Interface edits in an antibody Fv designed against a Hyalangium thioredoxin family protein

The target was a thioredoxin family protein from Hyalangium, with the sequence: MSGKPQEVNGEALARAVASSPVPVLVDLWAPWCAPCRAATPVVEAVGKAQAGRLLVLKLNTDEHPQAASALGVRGIPTFVVYAQGREVARRSGLMPRAEMERWVMEAQGGSAGMRT

The starting antibody Fv had the sequence: VH: QVQLVESGGGVVHPGRSLRLSCAASGFTFSDYAMHWVRQAPGKGLEWVAVIWDDGDYKYYGDSVKGRFTISRDNSKNTLYLQMHSLRAEDTAVYYCAKHLLNYGGFVVYLGRGALDVWGQGTLVTVSS VL: QSVLTQPPSVSEAPRQRVTISCSGSSSNTWEGDINWYQQLPGKAPKLLIYYDDKRQSGVSDRFSGSKSGTSASLAISGLQSEDEADYYCAAWDLFSKRVVFGTGTKVTVL

The site comprised target loop residues P31 to C33, T61, D62, V73 to P77, G93 and L94, together with S92 on a strand and helical residues including P35, R37, P65, Q66 and S69. Binder residues carry H: or L: for the heavy or light chain, target residues have no prefix, and numbering is sequential along each chain. All structures and effects on binding came from computation rather than experiment. Each step edited the best design so far, called the parent sequence.

Step 1, H:W52R in CDR-H2, was predicted to diminish binding. The tryptophan had packed against target W32. The variant could not be placed reliably, but a flexible, charged arginine was probably a poor substitute for that aromatic surface.

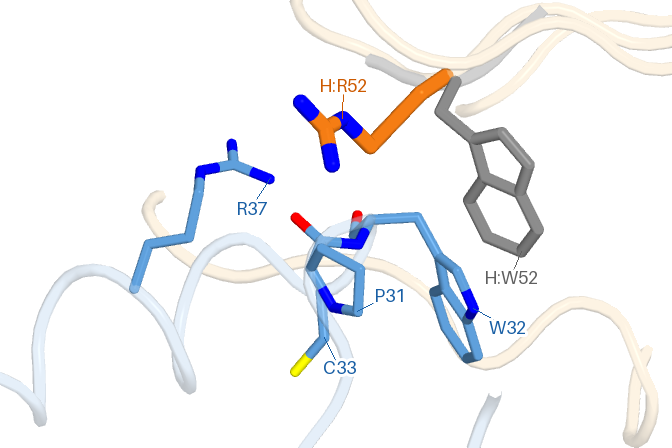
H:W52R is overlaid on the earlier pose, with the old side chain gray, the new one orange, and target P31, W32, C33 and R37 blue. Here and below, any dashes link polar atoms that lie close in one sampled model; a bond that most other predictions lack is treated as absent in the text.

Step 2 combined H:W52V/H:D53W/H:F106L, and predicted affinity was lower. In the parent sequence, H:W52 lay against W32, H:D53 formed a salt bridge with R37, and H:F106 in CDR-H3 met target L94 through packing and a backbone hydrogen bond. Lost aromatic packing or lost charge could have contributed, although the new geometry was uncertain.

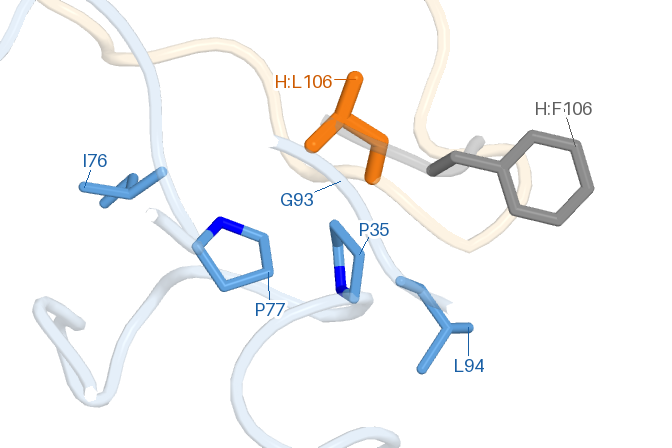
H:F106L is overlaid on the earlier pose near target P35, I76, P77, G93 and L94.

In step 3, H:Y57V/H:V108W/L:E31Y lowered predicted affinity. H:Y57 in CDR-H2 had covered P31 and W32, and L:E31 in CDR-L1 had paired with R74. H:V108 in CDR-H3 had nestled against W32, C33 and P35 while its backbone bonded to that of I76. Tryptophan may have been too bulky there, but no dependable structure emerged and the effects could not be separated.

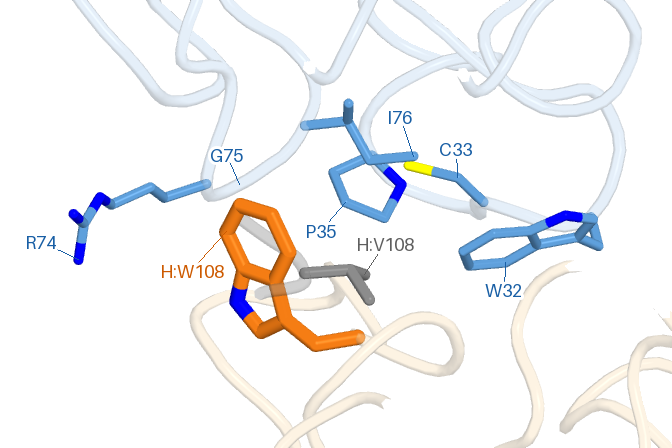
H:V108W is overlaid on the earlier pose beside target W32, C33, P35 and I76.

Step 4, H:Y57V/H:V108Q/L:K97M, was predicted to weaken binding. It removed the ring beside P31 and W32, put a polar amide at the largely nonpolar contact of H:V108, and neutralized L:K97 in CDR-L3, the salt-bridge partner of D62. With the pose unresolved, any of these could have been responsible.

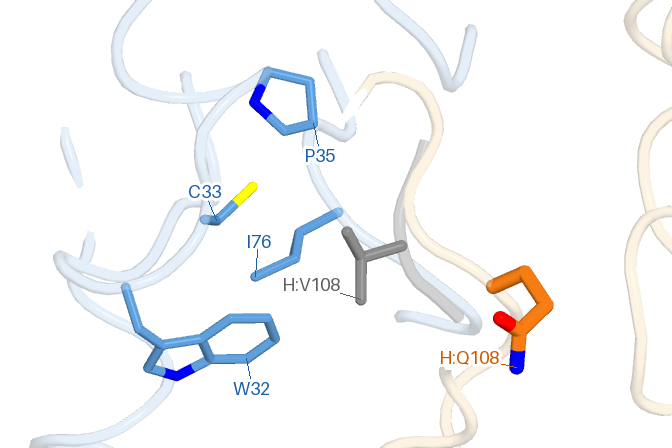
H:V108Q is shown with target W32, C33, P35 and I76.

Step 5 introduced H:Y103W/L:K97R and left predicted affinity about the same, so the parent sequence was kept. H:Y103 in CDR-H3 had rested on W32, and L:K97 had paired with D62. Keeping an aromatic ring and a positive charge may have preserved both roles, though the new contacts were uncertain.

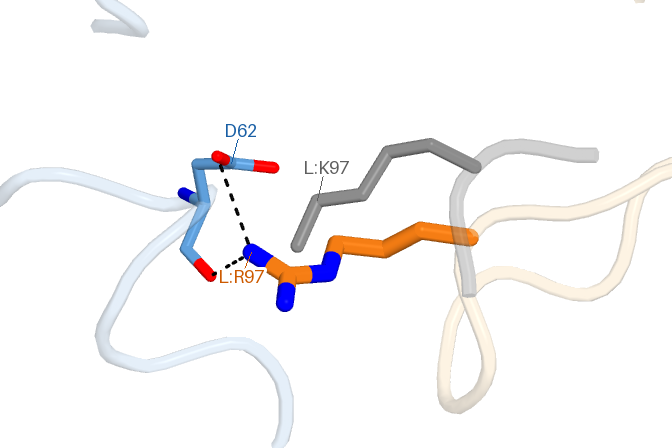
L:K97R is shown with target D62.

For H:Y109L/H:L110I in CDR-H3, tested in step 6, predicted affinity was lower. H:Y109 had only grazed R74 and G75, whereas H:L110 had packed against W32, V73, R74 and I76 and shared a backbone hydrogen bond with R74. Isoleucine branches closer to the backbone and might have disturbed this fit, but that edit was not isolated and no reliable pose was obtained.

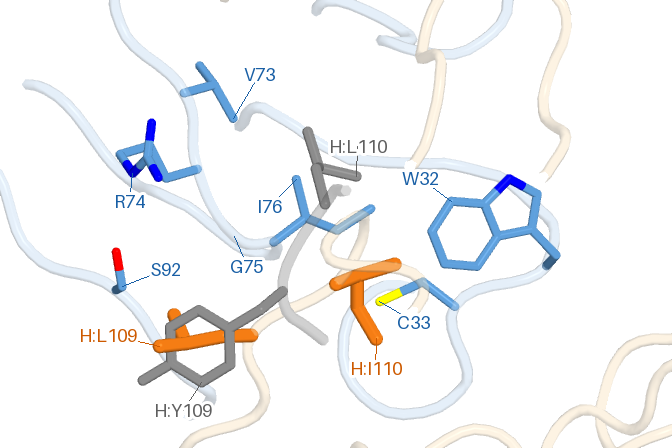
H:Y109L/H:L110I is shown with target W32 and V73 to I76.

Step 7, H:D54E/H:Y57D/H:Y109V, was predicted to diminish binding. It lengthened the CDR-H2 acid that paired with R37, replaced the ring on P31 and W32 with a charge, and shrank the residue skirting R74 and G75. Aspartate seemed ill suited to that nonpolar patch, although the variant's placement was too doubtful to confirm this.

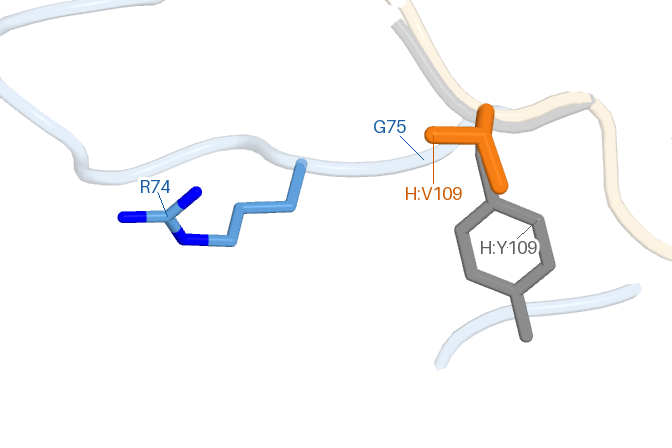
H:Y109V is shown with target R74 and G75.

Step 8, H:V107L/L:D33E, was predicted to boost binding and became the parent sequence. In CDR-H3, leucine kept the valine's contacts with G75 and I76 and also reached S92 and G93. In CDR-L1, the aspartate had made no lasting contact, whereas glutamate formed a salt bridge with R74. Nearby, L:E31 gained a hydrogen bond to S69. Each edit added reach without changing chemical character, and either or both could have supplied the gain.

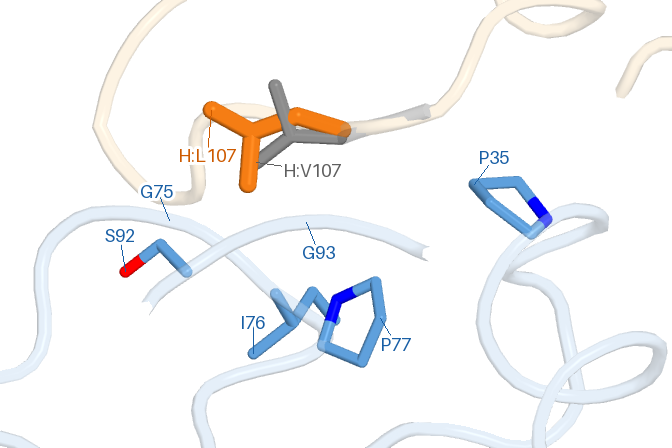
H:V107L is shown with target G75, I76, S92 and G93.

In step 9, L:E31L left predicted affinity essentially unchanged and was not retained. Leucine gave up the hydrogen bond to S69 and found no stable contact of its own, suggesting that this bond contributed little.

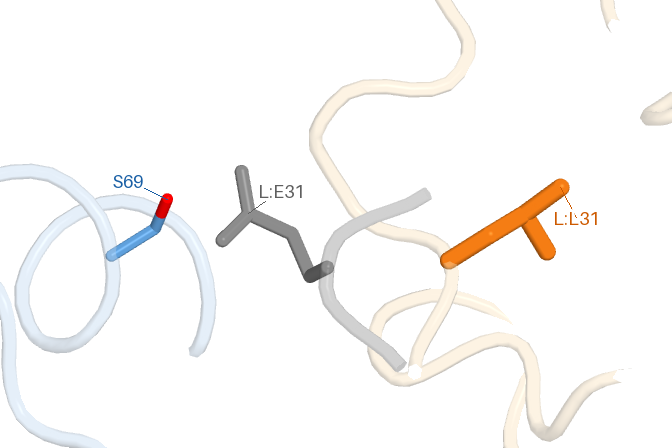
L:E31L is shown with target S69.

Step 10 paired H:L110Y/L:L94F, and predicted affinity fell. Tyrosine lost the leucine's close packing and backbone bond to R74, and only brushed R74, G75 and I76. In CDR-L3, L:L94 had no persistent contact in the parent sequence, while phenylalanine reached W32, T61 and I76. The pose shifted and L:E31 lost its bond to S69. The added packing apparently did not make up for these losses.

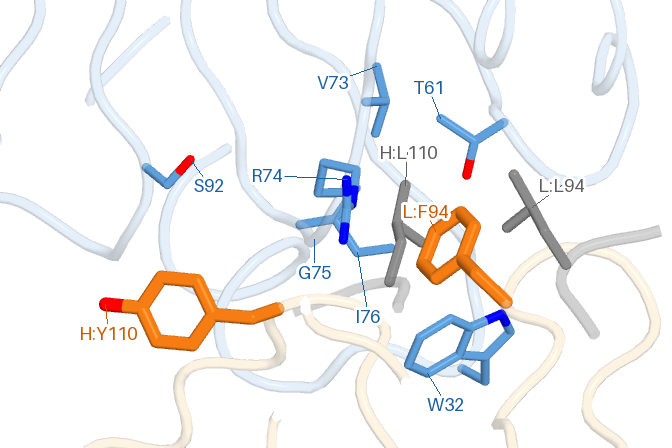
H:L110Y/L:L94F is shown near target W32, T61, R74 and I76, with the old binder overlaid on the new pose.

With H:W52Y in step 11, predicted affinity was higher, and the edit was carried forward. Tyrosine packed against W32 just as tryptophan had, so the contacts did not explain the gain. Taken with the arginine result, this suggested that the position suited an aromatic ring, with the smaller one perhaps fitting better.

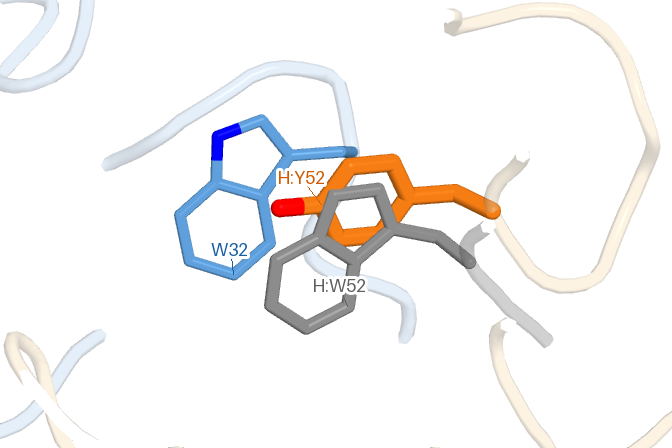
H:W52Y is shown with target W32.

Step 12, H:Y52I/H:F106M/L:F95L, was predicted to diminish binding sharply. It removed the rings that lay against W32, against target L94 and, from CDR-L3, against P65 and Q66. The replacements were hydrophobic too, so ring shape and area may have mattered, but there was no trustworthy structure and no single edit could be blamed.

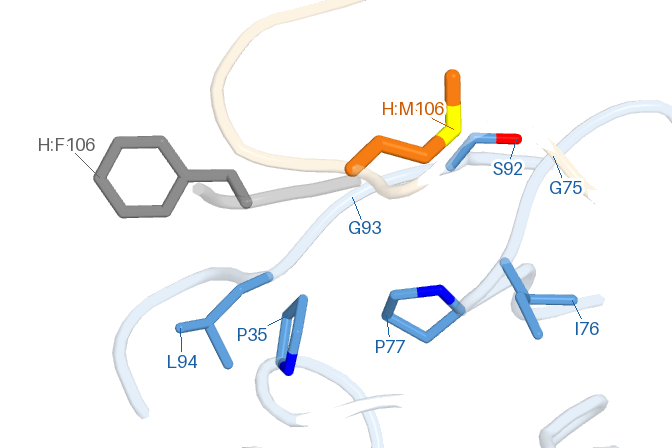
H:F106M is shown with target P35, P77, G93 and L94.

In step 13, H:Y57T/L:K97H gave much lower predicted affinity. H:Y57 had covered P31 and W32, and L:K97 had leaned on D62 and hydrogen-bonded to its backbone. The shorter replacements may have failed to span these gaps, although their positions could not be established.

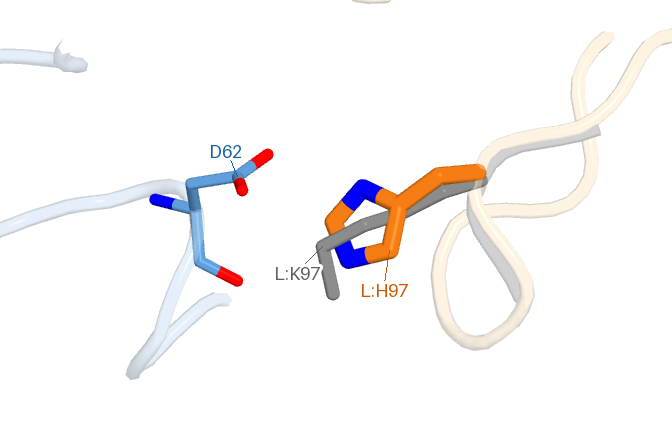
L:K97H is overlaid on the earlier pose beside target D62.

Step 14, H:Y103F/H:Y109F/L:F95Y, raised predicted affinity and became the parent sequence. These edits only removed or added hydroxyl groups, and each ring kept its partners: H:F103 lay on W32, H:F109 remained at the fringe of R74 and G75, and L:Y95 rested on P65 and Q66. Elsewhere, packing was lost between H:Y59 and W32 and between H:L110 and V73. The contacts offered no clear reason for the improvement.

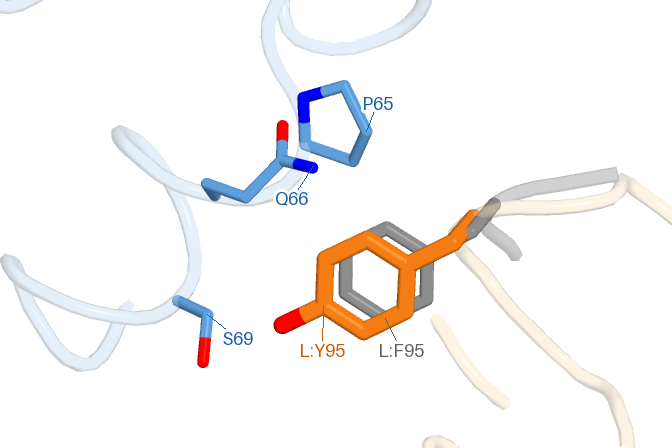
L:F95Y is shown with target P65, Q66 and S69.

Step 15 tested H:Y57T alone, and predicted affinity was far lower. Threonine still touched W32 but no longer reached P31, and H:V108 lost its contact with C33. The tyrosine therefore appeared to cover this target loop and help seat CDR-H3 beside it. Its removal may also have contributed to the losses in steps 3, 4, 7 and 13.

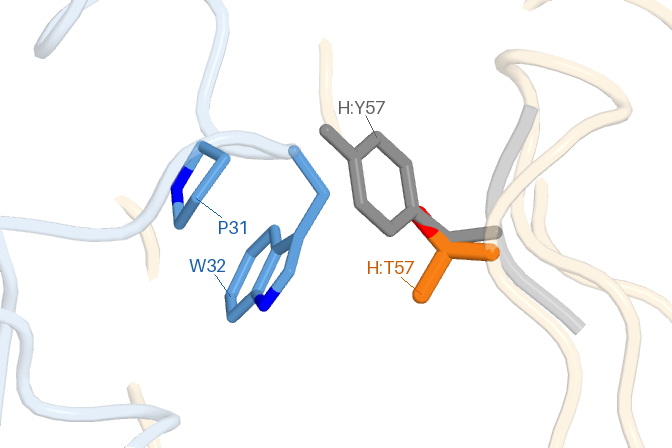
H:Y57T is shown with target P31 and W32.

In step 16, H:L100R in CDR-H3 was predicted to boost binding and was kept. Neither residue made sustained contact with the target, although the packing of H:F106 moved from G93 to target L94. An indirect effect on the loop was possible, but the contacts did not establish a cause.

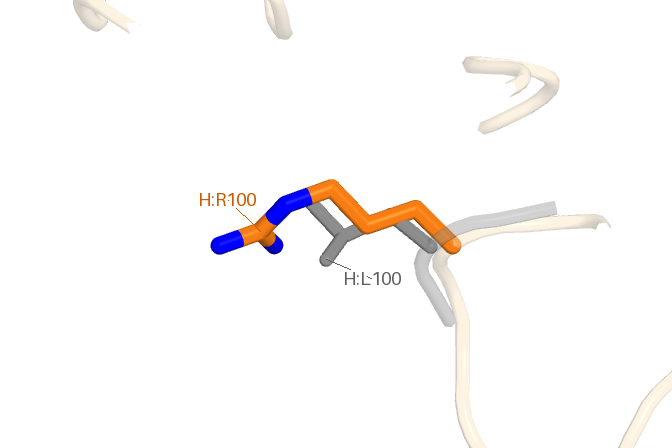
H:L100R is shown with no target residue near enough to draw.

Step 17, H:L107V/L:Y95F, restored two starting residues and lowered predicted affinity. Valine no longer reached S92 and G93, and phenylalanine kept P65 but lost Q66. This was consistent with a benefit from broader packing at one or both positions, and the parent sequence was retained.

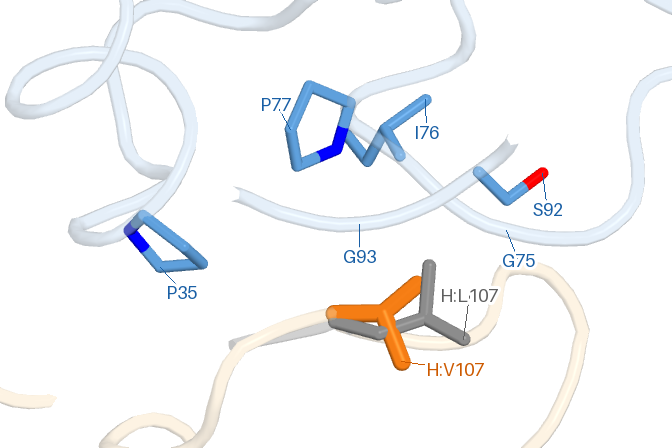
H:L107V is shown with target G75, I76, S92 and G93.

The best design was that of step 16, which carried H:W52Y/H:L100R/H:Y103F/H:V107L/H:Y109F/L:D33E/L:F95Y. Its predicted affinity was far higher than that of the starting Fv, and its interface was modelled with confidence.

Its sequence was: VH: QVQLVESGGGVVHPGRSLRLSCAASGFTFSDYAMHWVRQAPGKGLEWVAVIYDDGDYKYYGDSVKGRFTISRDNSKNTLYLQMHSLRAEDTAVYYCAKHRLNFGGFLVFLGRGALDVWGQGTLVTVSS VL: QSVLTQPPSVSEAPRQRVTISCSGSSSNTWEGEINWYQQLPGKAPKLLIYYDDKRQSGVSDRFSGSKSGTSASLAISGLQSEDEADYYCAAWDLYSKRVVFGTGTKVTVL

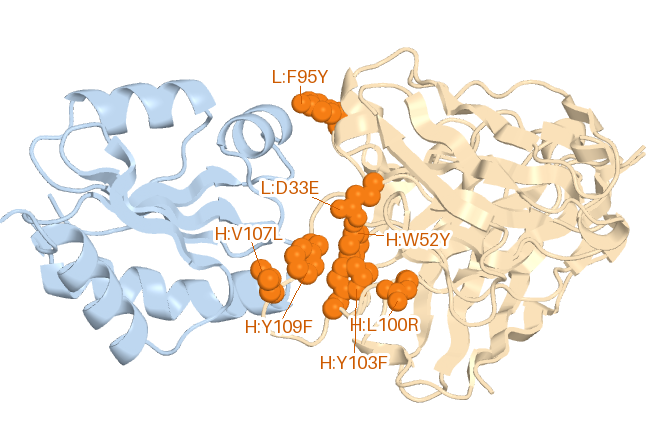
The whole complex is shown with the target pale blue, the binder pale orange, and side chains that differ from the start as orange spheres.

Overall, the predictions favored a binder that surrounded target W32 with aromatic rings. Single edits gave the firmest support to tyrosine at H:57, which also covered P31, and at H:52, while H:F103 came from a combined gain. Along R74 to I76, the favored CDR-H3 used moderately sized aliphatic residues, with H:L107 extending to S92 and G93, and H:V108 and H:L110 combining packing with backbone hydrogen bonds. H:F106 did the same at target L94, and L:Y95 covered P65 and Q66.

Around this core, the favored design placed acids opposite the target's arginines, H:D54 at R37 and L:E33 at R74, and hydrogen-bond donors, H:Y59 and L:K97, at D62. Arginine was preferred to leucine at H:100 for unclear reasons, and the bond from L:E31 to S69 appeared dispensable. The predictions argued against non-aromatic residues at H:52 and H:57. Less directly, because the edits came in groups, they also argued against removing the rings at H:106 and L:95, placing bulky or polar residues at H:108, and replacing the leucine at H:110. At positions already touching the target, they favored modest changes in reach or ring type that preserved the existing chemistry.